# A minibinder for a bacterial antibiotic biosynthesis monooxygenase

Target sequence: MTAIKDIAKYIRKNPDTEEARIMQSLCESLEQGRAFDLGSIYNMKDKAYNLSIAFIDEWRFDRHVKSRRLGKYLAEKPEDNAAS

Starting binder: SKMEALRRKLENFINQVIQEAKEEKAKRGGKIAAKLEKRIKSLEKNLSKAKAAKSEDELENVADEVEKVVKKIYGPGGGFTEFLLAFVLLLLS

Modelled complex:
Amino acid sequence: MTAIKDIAKYIRKNPDTEEARIMQSLCESLEQGRAFDLGSIYNMKDKAYNLSIAFIDEWRFDRHVKSRRLGKYLAEKPEDNAAS
Amino acid sequence: SKMEALRRKLENFINQVIQEAKEEKAKRGGKIAAKLEKRIKSLEKNLSKAKAAKSEDELENVADEVEKVVKKIYGPGGGFTEFLLAFVLLLLS
């Protein structure tokens, strides 16, 4: 999970920019479950846009895995399933 | 303070994962239970580091180490993104 860390780094390095404000709003919206205006990311510079997209994808993936995590709690390897 | 809030959030997450790992260890045997015990010990070490941390940077480093252990227990995802999002938002506040 690296996208949120890279977003945090971007925001720290680029304070008071429109991209930083938009990415912070995206993070807040996903954390709080509130609506977010996707049109706001359309015109961002490529780096900020790609980070925002990667974060949304990683956030969505994490929530899918969380719903099943009681049944999938170790990286399954063949040797791990051979124990007595 | 912001550092104490970060510490509490990190400690709470580590304790939650420890509890979940202990419950699952109780259901399993053999190599899987031994692996879970190894992960629990690693999490307990990181919990002590979080309690002893003296800066936000140290807490961030502990969170990075906890991520590695969580991935070994749950694979990719594992609820770490939800914790990390809240943690990062607090860091940026």

All structures and outcomes here are computational predictions, and none has been tested by experiment.

## Helix 4 and the flanking contacts

The first mutant changes binder threonine 81 to isoleucine. This helix 4 threonine rests against the target's Met1, Trp59 and Asp62. Predicted binding is improved, and the mutant becomes the incumbent, the design on which further mutations are made. Ile81 keeps a backbone hydrogen bond to target Asp62 and contacts Thr2, Glu58, Trp59 and Asp62, while the backbone of binder Glu82 now also bonds to Asp62. A larger, nonpolar side chain probably fits better beside the tryptophan.

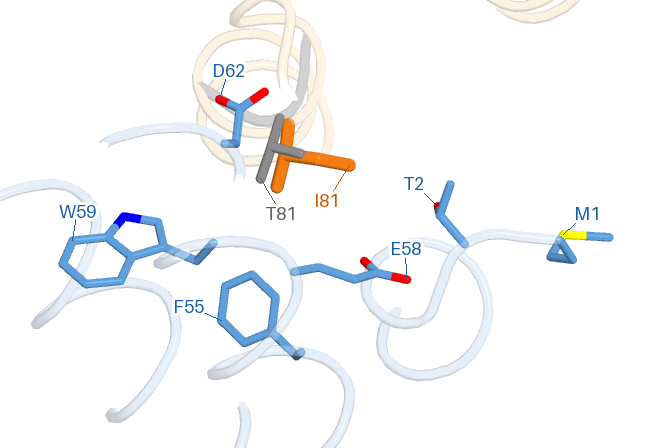
Threonine 81 to isoleucine near target Trp59 and Asp62, with the old side chain gray, the new one orange and target residues blue. Throughout, dashed lines are the polar contacts of just the one model drawn; the description keeps to bonds found in a majority of the models.

Next, lysine 35 to phenylalanine removes a helix 2 salt bridge to target Asp80. Predicted binding is essentially unchanged, so the incumbent stays. The ring only grazes target Leu74 and Lys77, and binder Ile73 gains contact with target Leu70. The salt bridge seems dispensable.

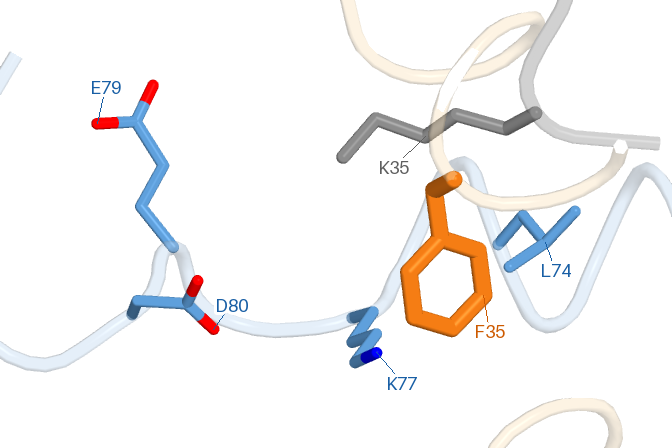
Lysine 35 to phenylalanine, with target Leu74, Lys77 and Asp80.

Glycine 75 to valine is paired with leucine 89 to glutamine. The loop glycine brushes target Tyr73, and the leucine lies against Cys27, Glu28 and Glu31. The mutant is a far poorer predicted binder, with no reliable placement on the target. Either a stiffer loop or lost hydrophobic packing could be responsible.

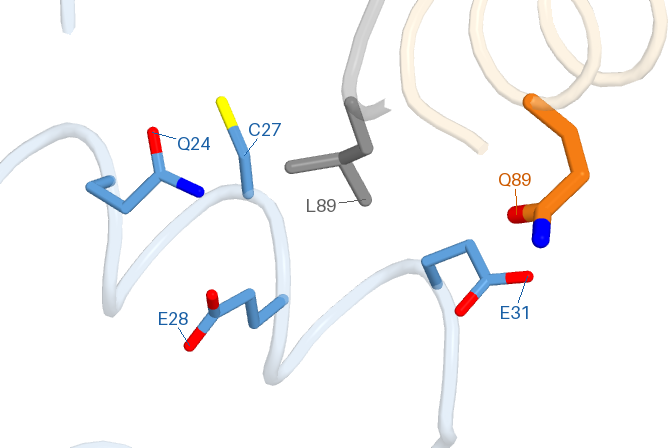
Leucine 89 to glutamine, overlaid on the incumbent's pose beside target Cys27, Glu28 and Glu31.

Another pair is phenylalanine 80 to leucine and valine 88 to isoleucine. Phe80 bonds through its backbone to target Asp62, and Val88 touches target Ile4 and Ala8. This mutant outperforms in silico and becomes the incumbent. Leu80 keeps the bond, and Ile88 meets target Ile4 and Lys5, while binder Leu84 loses Lys5. Both mutations may refine the hydrophobic fit, but their effects cannot be separated.

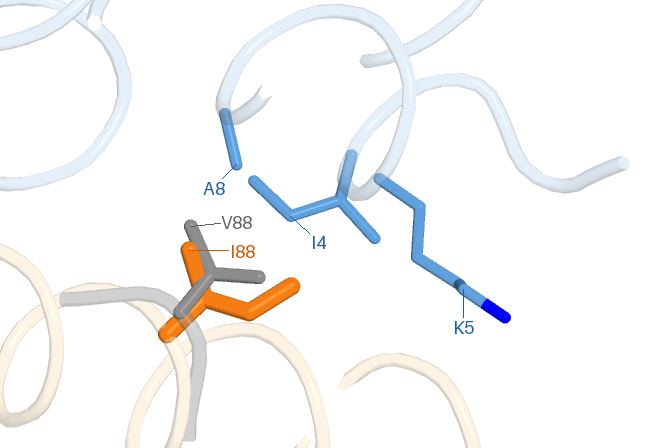
Valine 88 to isoleucine, with target Ile4, Lys5 and Ala8.

## Around the start of helix 4

Glutamate 82 to valine replaces a residue that bonds through its backbone to target Asp62 and forms a salt bridge with Lys66. Predicted affinity is much lower. Val82 hardly reaches Asp62, the binder shifts, and contacts with target Phe61, Leu30 and Ala8 disappear. The glutamate appears to help position the whole helix.

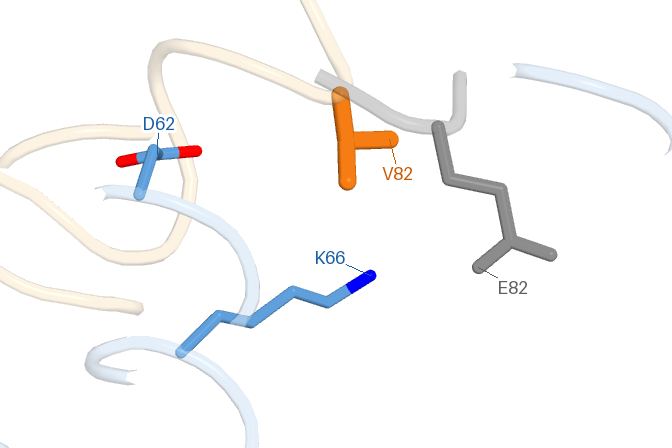
Glutamate 82 to valine, with target Asp62 and Lys66.

Lysine 35 to glutamine comes with isoleucine 81 to aspartate, altering the partners of target Asp80 and the Trp59 patch, respectively. Predicted binding is sharply reduced. Gln35 only skims target Leu74, Asp81 sits near the like-charged target Glu58 and Asp62, and binder residues 80 and 82 lose their bonds to Asp62. Since Lys35 was replaceable earlier, repulsion at position 81 is the likelier cause.

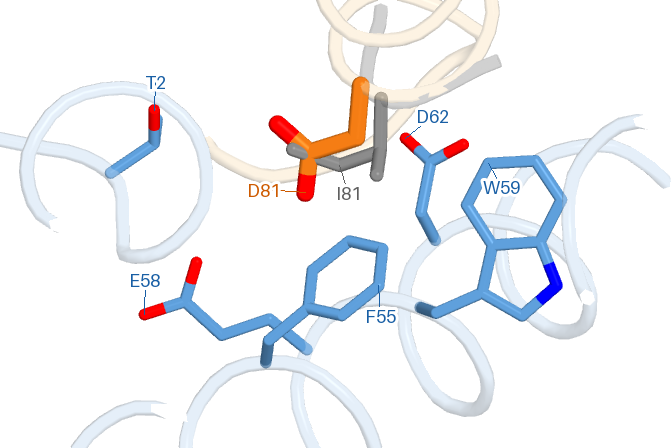
Isoleucine 81 to aspartate, with target Glu58, Trp59 and Asp62.

The next mutant combines arginine 28 to tyrosine, isoleucine 73 to leucine, leucine 80 to lysine and leucine 92 to glutamine. In order, the original residues contact the target at Gly71, Leu70, Asp62 and the patch of Ala8, Ile11 and Arg12. It is expected to be a far weaker binder, and its position is uncertain. Making two helix 4 leucines polar may contribute.

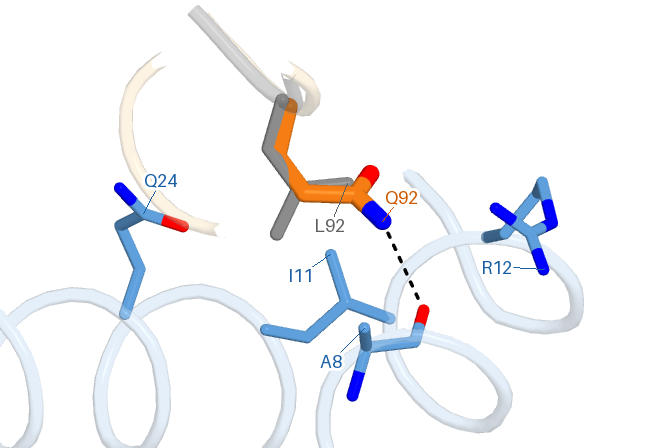
Leucine 92 to glutamine, with target Ala8, Ile11 and Arg12.

Glycine 79 to alanine, isoleucine 81 to leucine, glutamate 82 to arginine and leucine 84 to tyrosine are made together. The first three positions bond through their backbones to target Asp62, and Leu84 touches target Ile4. The mutant underperforms badly in silico, with no dependable pose. One plausible cause is the positive Arg82 replacing the acidic partner of target Lys66.

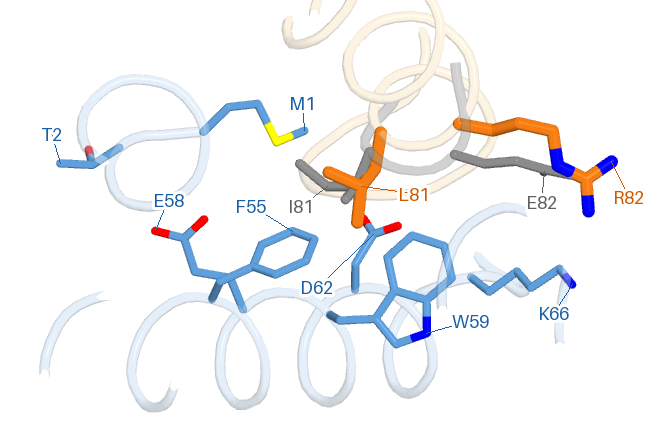
Isoleucine 81 to leucine and glutamate 82 to arginine, with target Trp59, Asp62 and Lys66.

Lysine 31 to serine, leucine 36 to isoleucine, isoleucine 81 to asparagine and leucine 91 to aspartate follow. Lys31 has no stable partner, while the others touch target Leu74, the Trp59 patch and Arg12, respectively. Predicted affinity is far lower, and no trustworthy complex emerges. Losing nonpolar surface at 81 and 91 is a possible explanation.

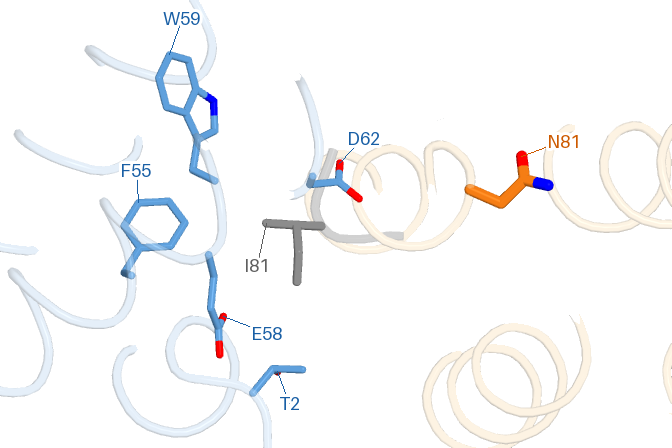
Isoleucine 81 to asparagine, overlaid on the incumbent's pose near target Glu58, Trp59 and Asp62.

## The target's N-terminal helix and the Asp62 region

Glutamate 60 to aspartate shortens the salt-bridge partner of target Arg12, and leucine 84 to arginine replaces a side chain resting on target Ile4. The result is a much poorer predicted binder. Asp60 makes no lasting contact, Arg84 approaches the positive target Lys5, and binder Ile81 loses target Glu58. Both the broken bridge and the repulsion could matter.

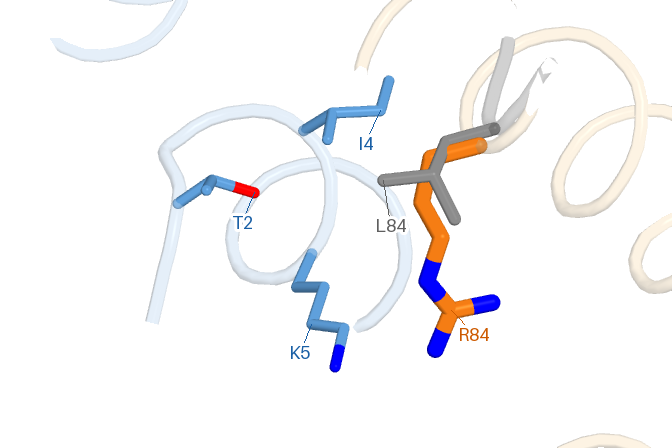
Leucine 84 to arginine, with target Thr2, Ile4 and Lys5.

Lysine 31 to aspartate is combined with leucine 84 to lysine; of the two original residues, only the leucine steadily touches the target, at Ile4. Predicted binding is greatly reduced. Asp31 stays free of the target, Lys84 scarcely meets Ile4, and packing rearranges along helix 4. This suggests that charge is a poor substitute for leucine at 84.

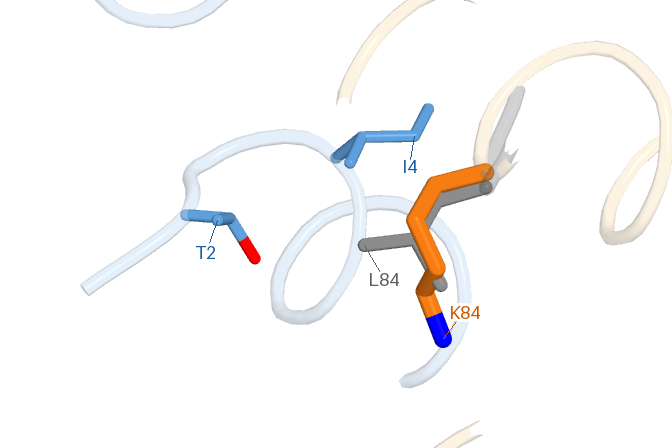
Leucine 84 to lysine, with target Thr2 and Ile4.

Glycine 79 to tyrosine adds a ring where the loop backbone bonds to target Asp62. The mutant is expected to be a weaker binder. That bond survives, but binder Glu82 loses its salt bridge with target Lys66, perhaps because the ring crowds the site.

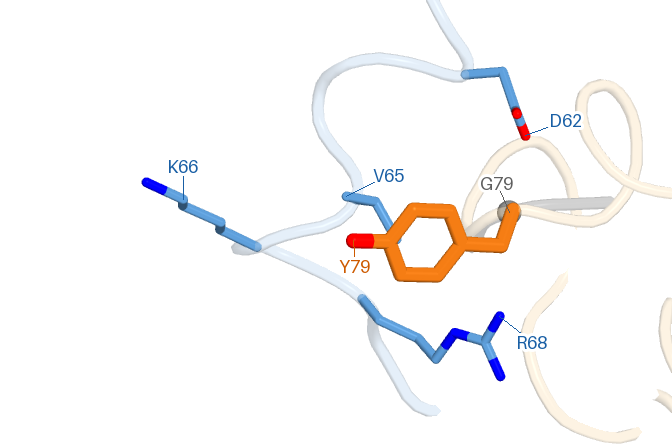
Glycine 79 to tyrosine, with target Asp62, Val65, Lys66 and Arg68.

Isoleucine 32 to glutamine, glycine 79 to leucine, glutamate 82 to lysine and leucine 89 to isoleucine come next. The originals contact, in turn, target Leu74, Asp62, both Asp62 and Lys66, and the Cys27 patch. Predicted affinity is much lower, and the binder cannot be placed with confidence. Positions 79 and 82 are likely contributors, since each suffered when mutated alone.

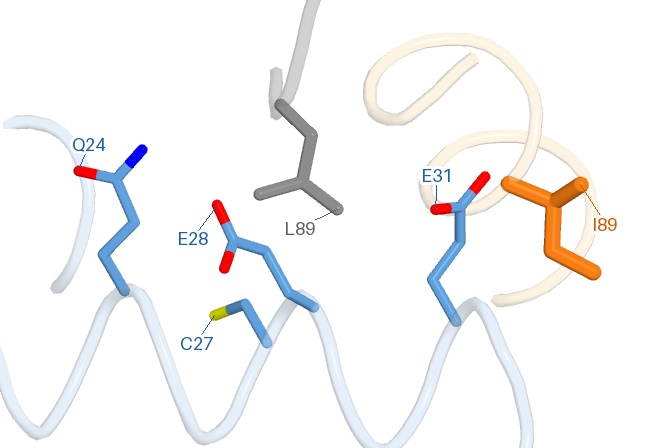
Leucine 89 to isoleucine, overlaid on the incumbent's pose beside target Cys27, Glu28 and Glu31.

Leucine 84 to glutamine puts a neutral polar group in place of the leucine on target Ile4. This mutant underperforms in silico. Gln84 still touches Ile4 and adds a hydrogen bond to target Thr2, but binder Leu92 loses target Ala8 and Arg12. The new bond apparently does not make up for leucine's hydrophobic fit.

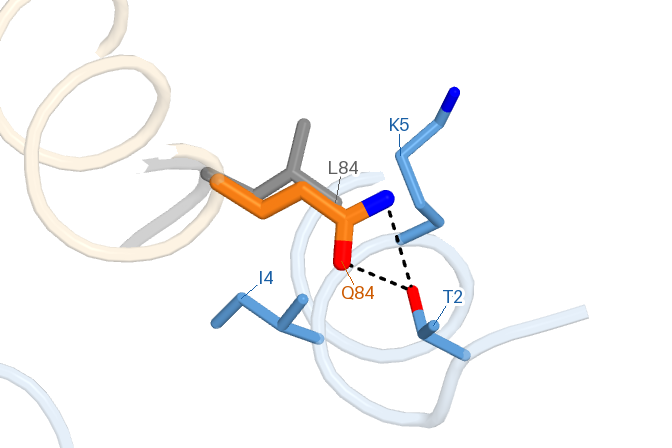
Leucine 84 to glutamine, with target Thr2, Ile4 and Lys5.

## Helix 3 and the adjoining loop

Arginine 28 to serine, lysine 31 to phenylalanine, glutamate 60 to alanine and glutamate 67 to arginine form one mutant. Arg28 touches target Gly71, Lys31 has no steady partner, and the glutamates pair with target Arg12 and Lys5. Predicted binding is severely reduced, and the pose is unresolved. Removing both acidic partners of a basic target helix is a likely factor.

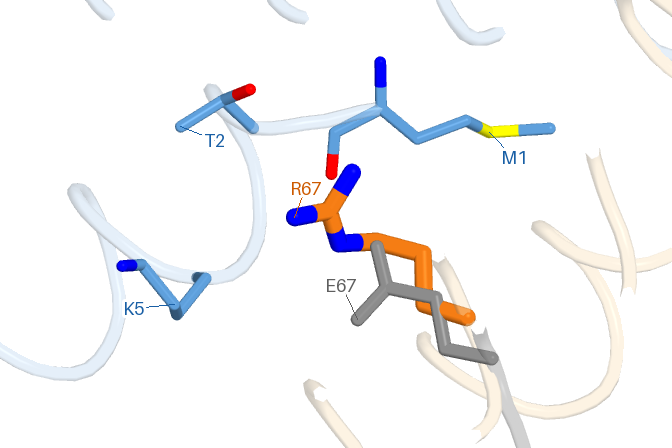
Glutamate 67 to arginine, with target Met1, Thr2 and Lys5.

Another combines lysine 35 to glutamate, lysine 71 to phenylalanine, tyrosine 74 to lysine and isoleucine 81 to valine. The original residues meet target Asp80, Thr2 (faintly), Leu70 and the Trp59 patch, respectively. It is a far poorer predicted binder, without a credible pose. Reduced packing at 74 and 81 may contribute, though no mutation is isolated.

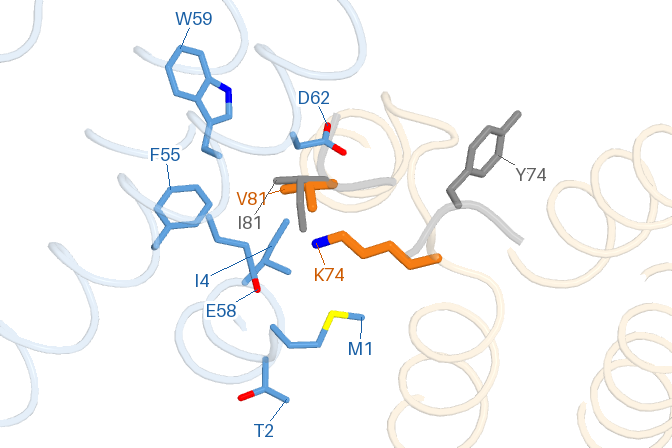
Isoleucine 81 to valine and tyrosine 74 to lysine, with target residues including Glu58, Trp59 and Asp62.

Isoleucine 73 to glutamine and leucine 92 to valine alter side chains that lie on target Leu70 and on Ala8, Ile11 and Arg12, respectively. A much weaker binder is expected. Gln73 loses steady contact, and Val92 merely brushes target Gln24. One side chain is probably too polar for its patch, or the other too short, or both.

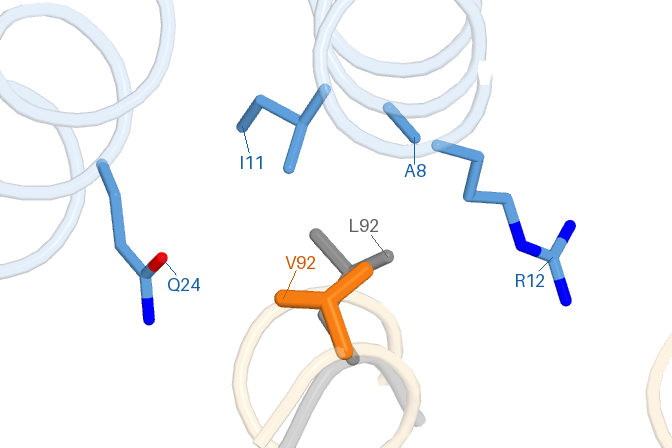
Leucine 92 to valine, with target Ala8, Ile11, Arg12 and Gln24.

Proline 76 to methionine changes the loop residue lying against target Phe61. Predicted affinity falls steeply, and no reliable pose remains. Proline's rigid ring may both fit the phenylalanine and shape the loop that leads to the Asp62 bonds.

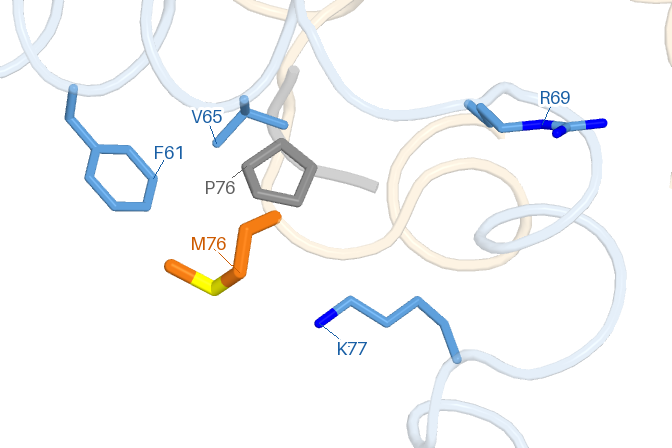
Proline 76 to methionine, with target Phe61, Val65, Arg69 and Lys77.

Methionine 3 to leucine, glutamate 4 to arginine, glutamate 20 to proline and glycine 78 to lysine are made together. The first two have no stable target contact, Glu20 grazes target Leu70, and Gly78 grazes Asp62, Val65 and Lys66. Predicted binding is improved, and this mutant becomes the incumbent. The mutated residues touch the target no more than before, so their own contacts do not explain the gain. However, binder Tyr74 and Pro76 gain backbone hydrogen bonds to target Arg68, possibly through a subtle change in the loop.

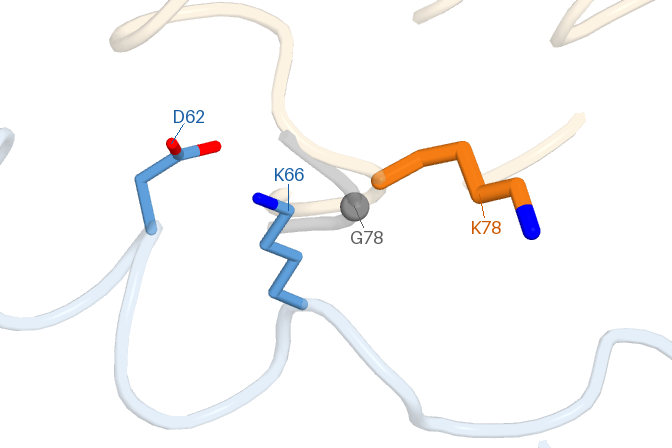
Glycine 78 to lysine, with target Asp62 and Lys66.

## The interface as a whole

That mutant is the best design overall, a far better predicted binder than the start, with a confidently modelled interface. It carries Leu3, Arg4, Pro20, Lys78, Leu80, Ile81 and Ile88.

Final binder: SKLRALRRKLENFINQVIQPAKEEKAKRGGKIAAKLEKRIKSLEKNLSKAKAAKSEDELENVADEVEKVVKKIYGPGKGLIEFLLAFILLLLS

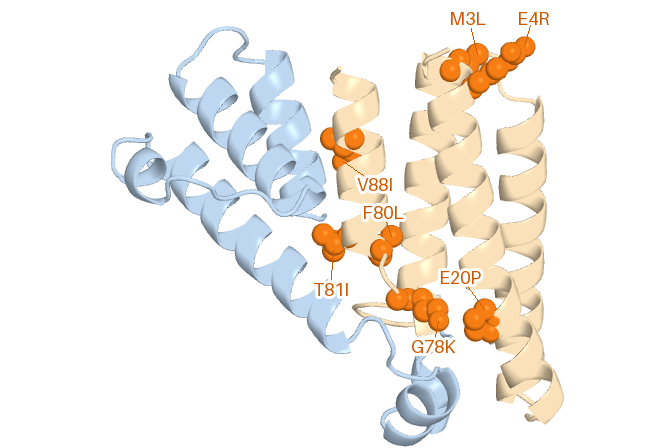
The final complex, with the target pale blue, the binder pale orange and side chains that differ from the start as orange spheres.

The predictions favor a hydrophobic face on binder helix 4: isoleucine at 81 against target Trp59, Leu84 and Ile88 against target Ile4, Leu85 and Leu89 around target Cys27, and Leu92 near target Ala8. They also favor binder residues 79 to 82 offering backbone hydrogen bonds to target Asp62, with glycine at 79, glutamate at 82 for target Lys66, and proline at 76 for target Phe61.

On helix 3, the favored design keeps acidic residues at 60, 64 and 67 opposite target Arg12 and Lys5, and Ile73 and Tyr74 on target Leu70, although none of these was mutated alone. The predictions argue against bulk at 79, replacing Pro76 or Glu82, and polar or charged side chains at 84. With less certainty, because the evidence comes from combined mutations, they also discourage negative charge at 81 and a shorter or polar side chain at 92.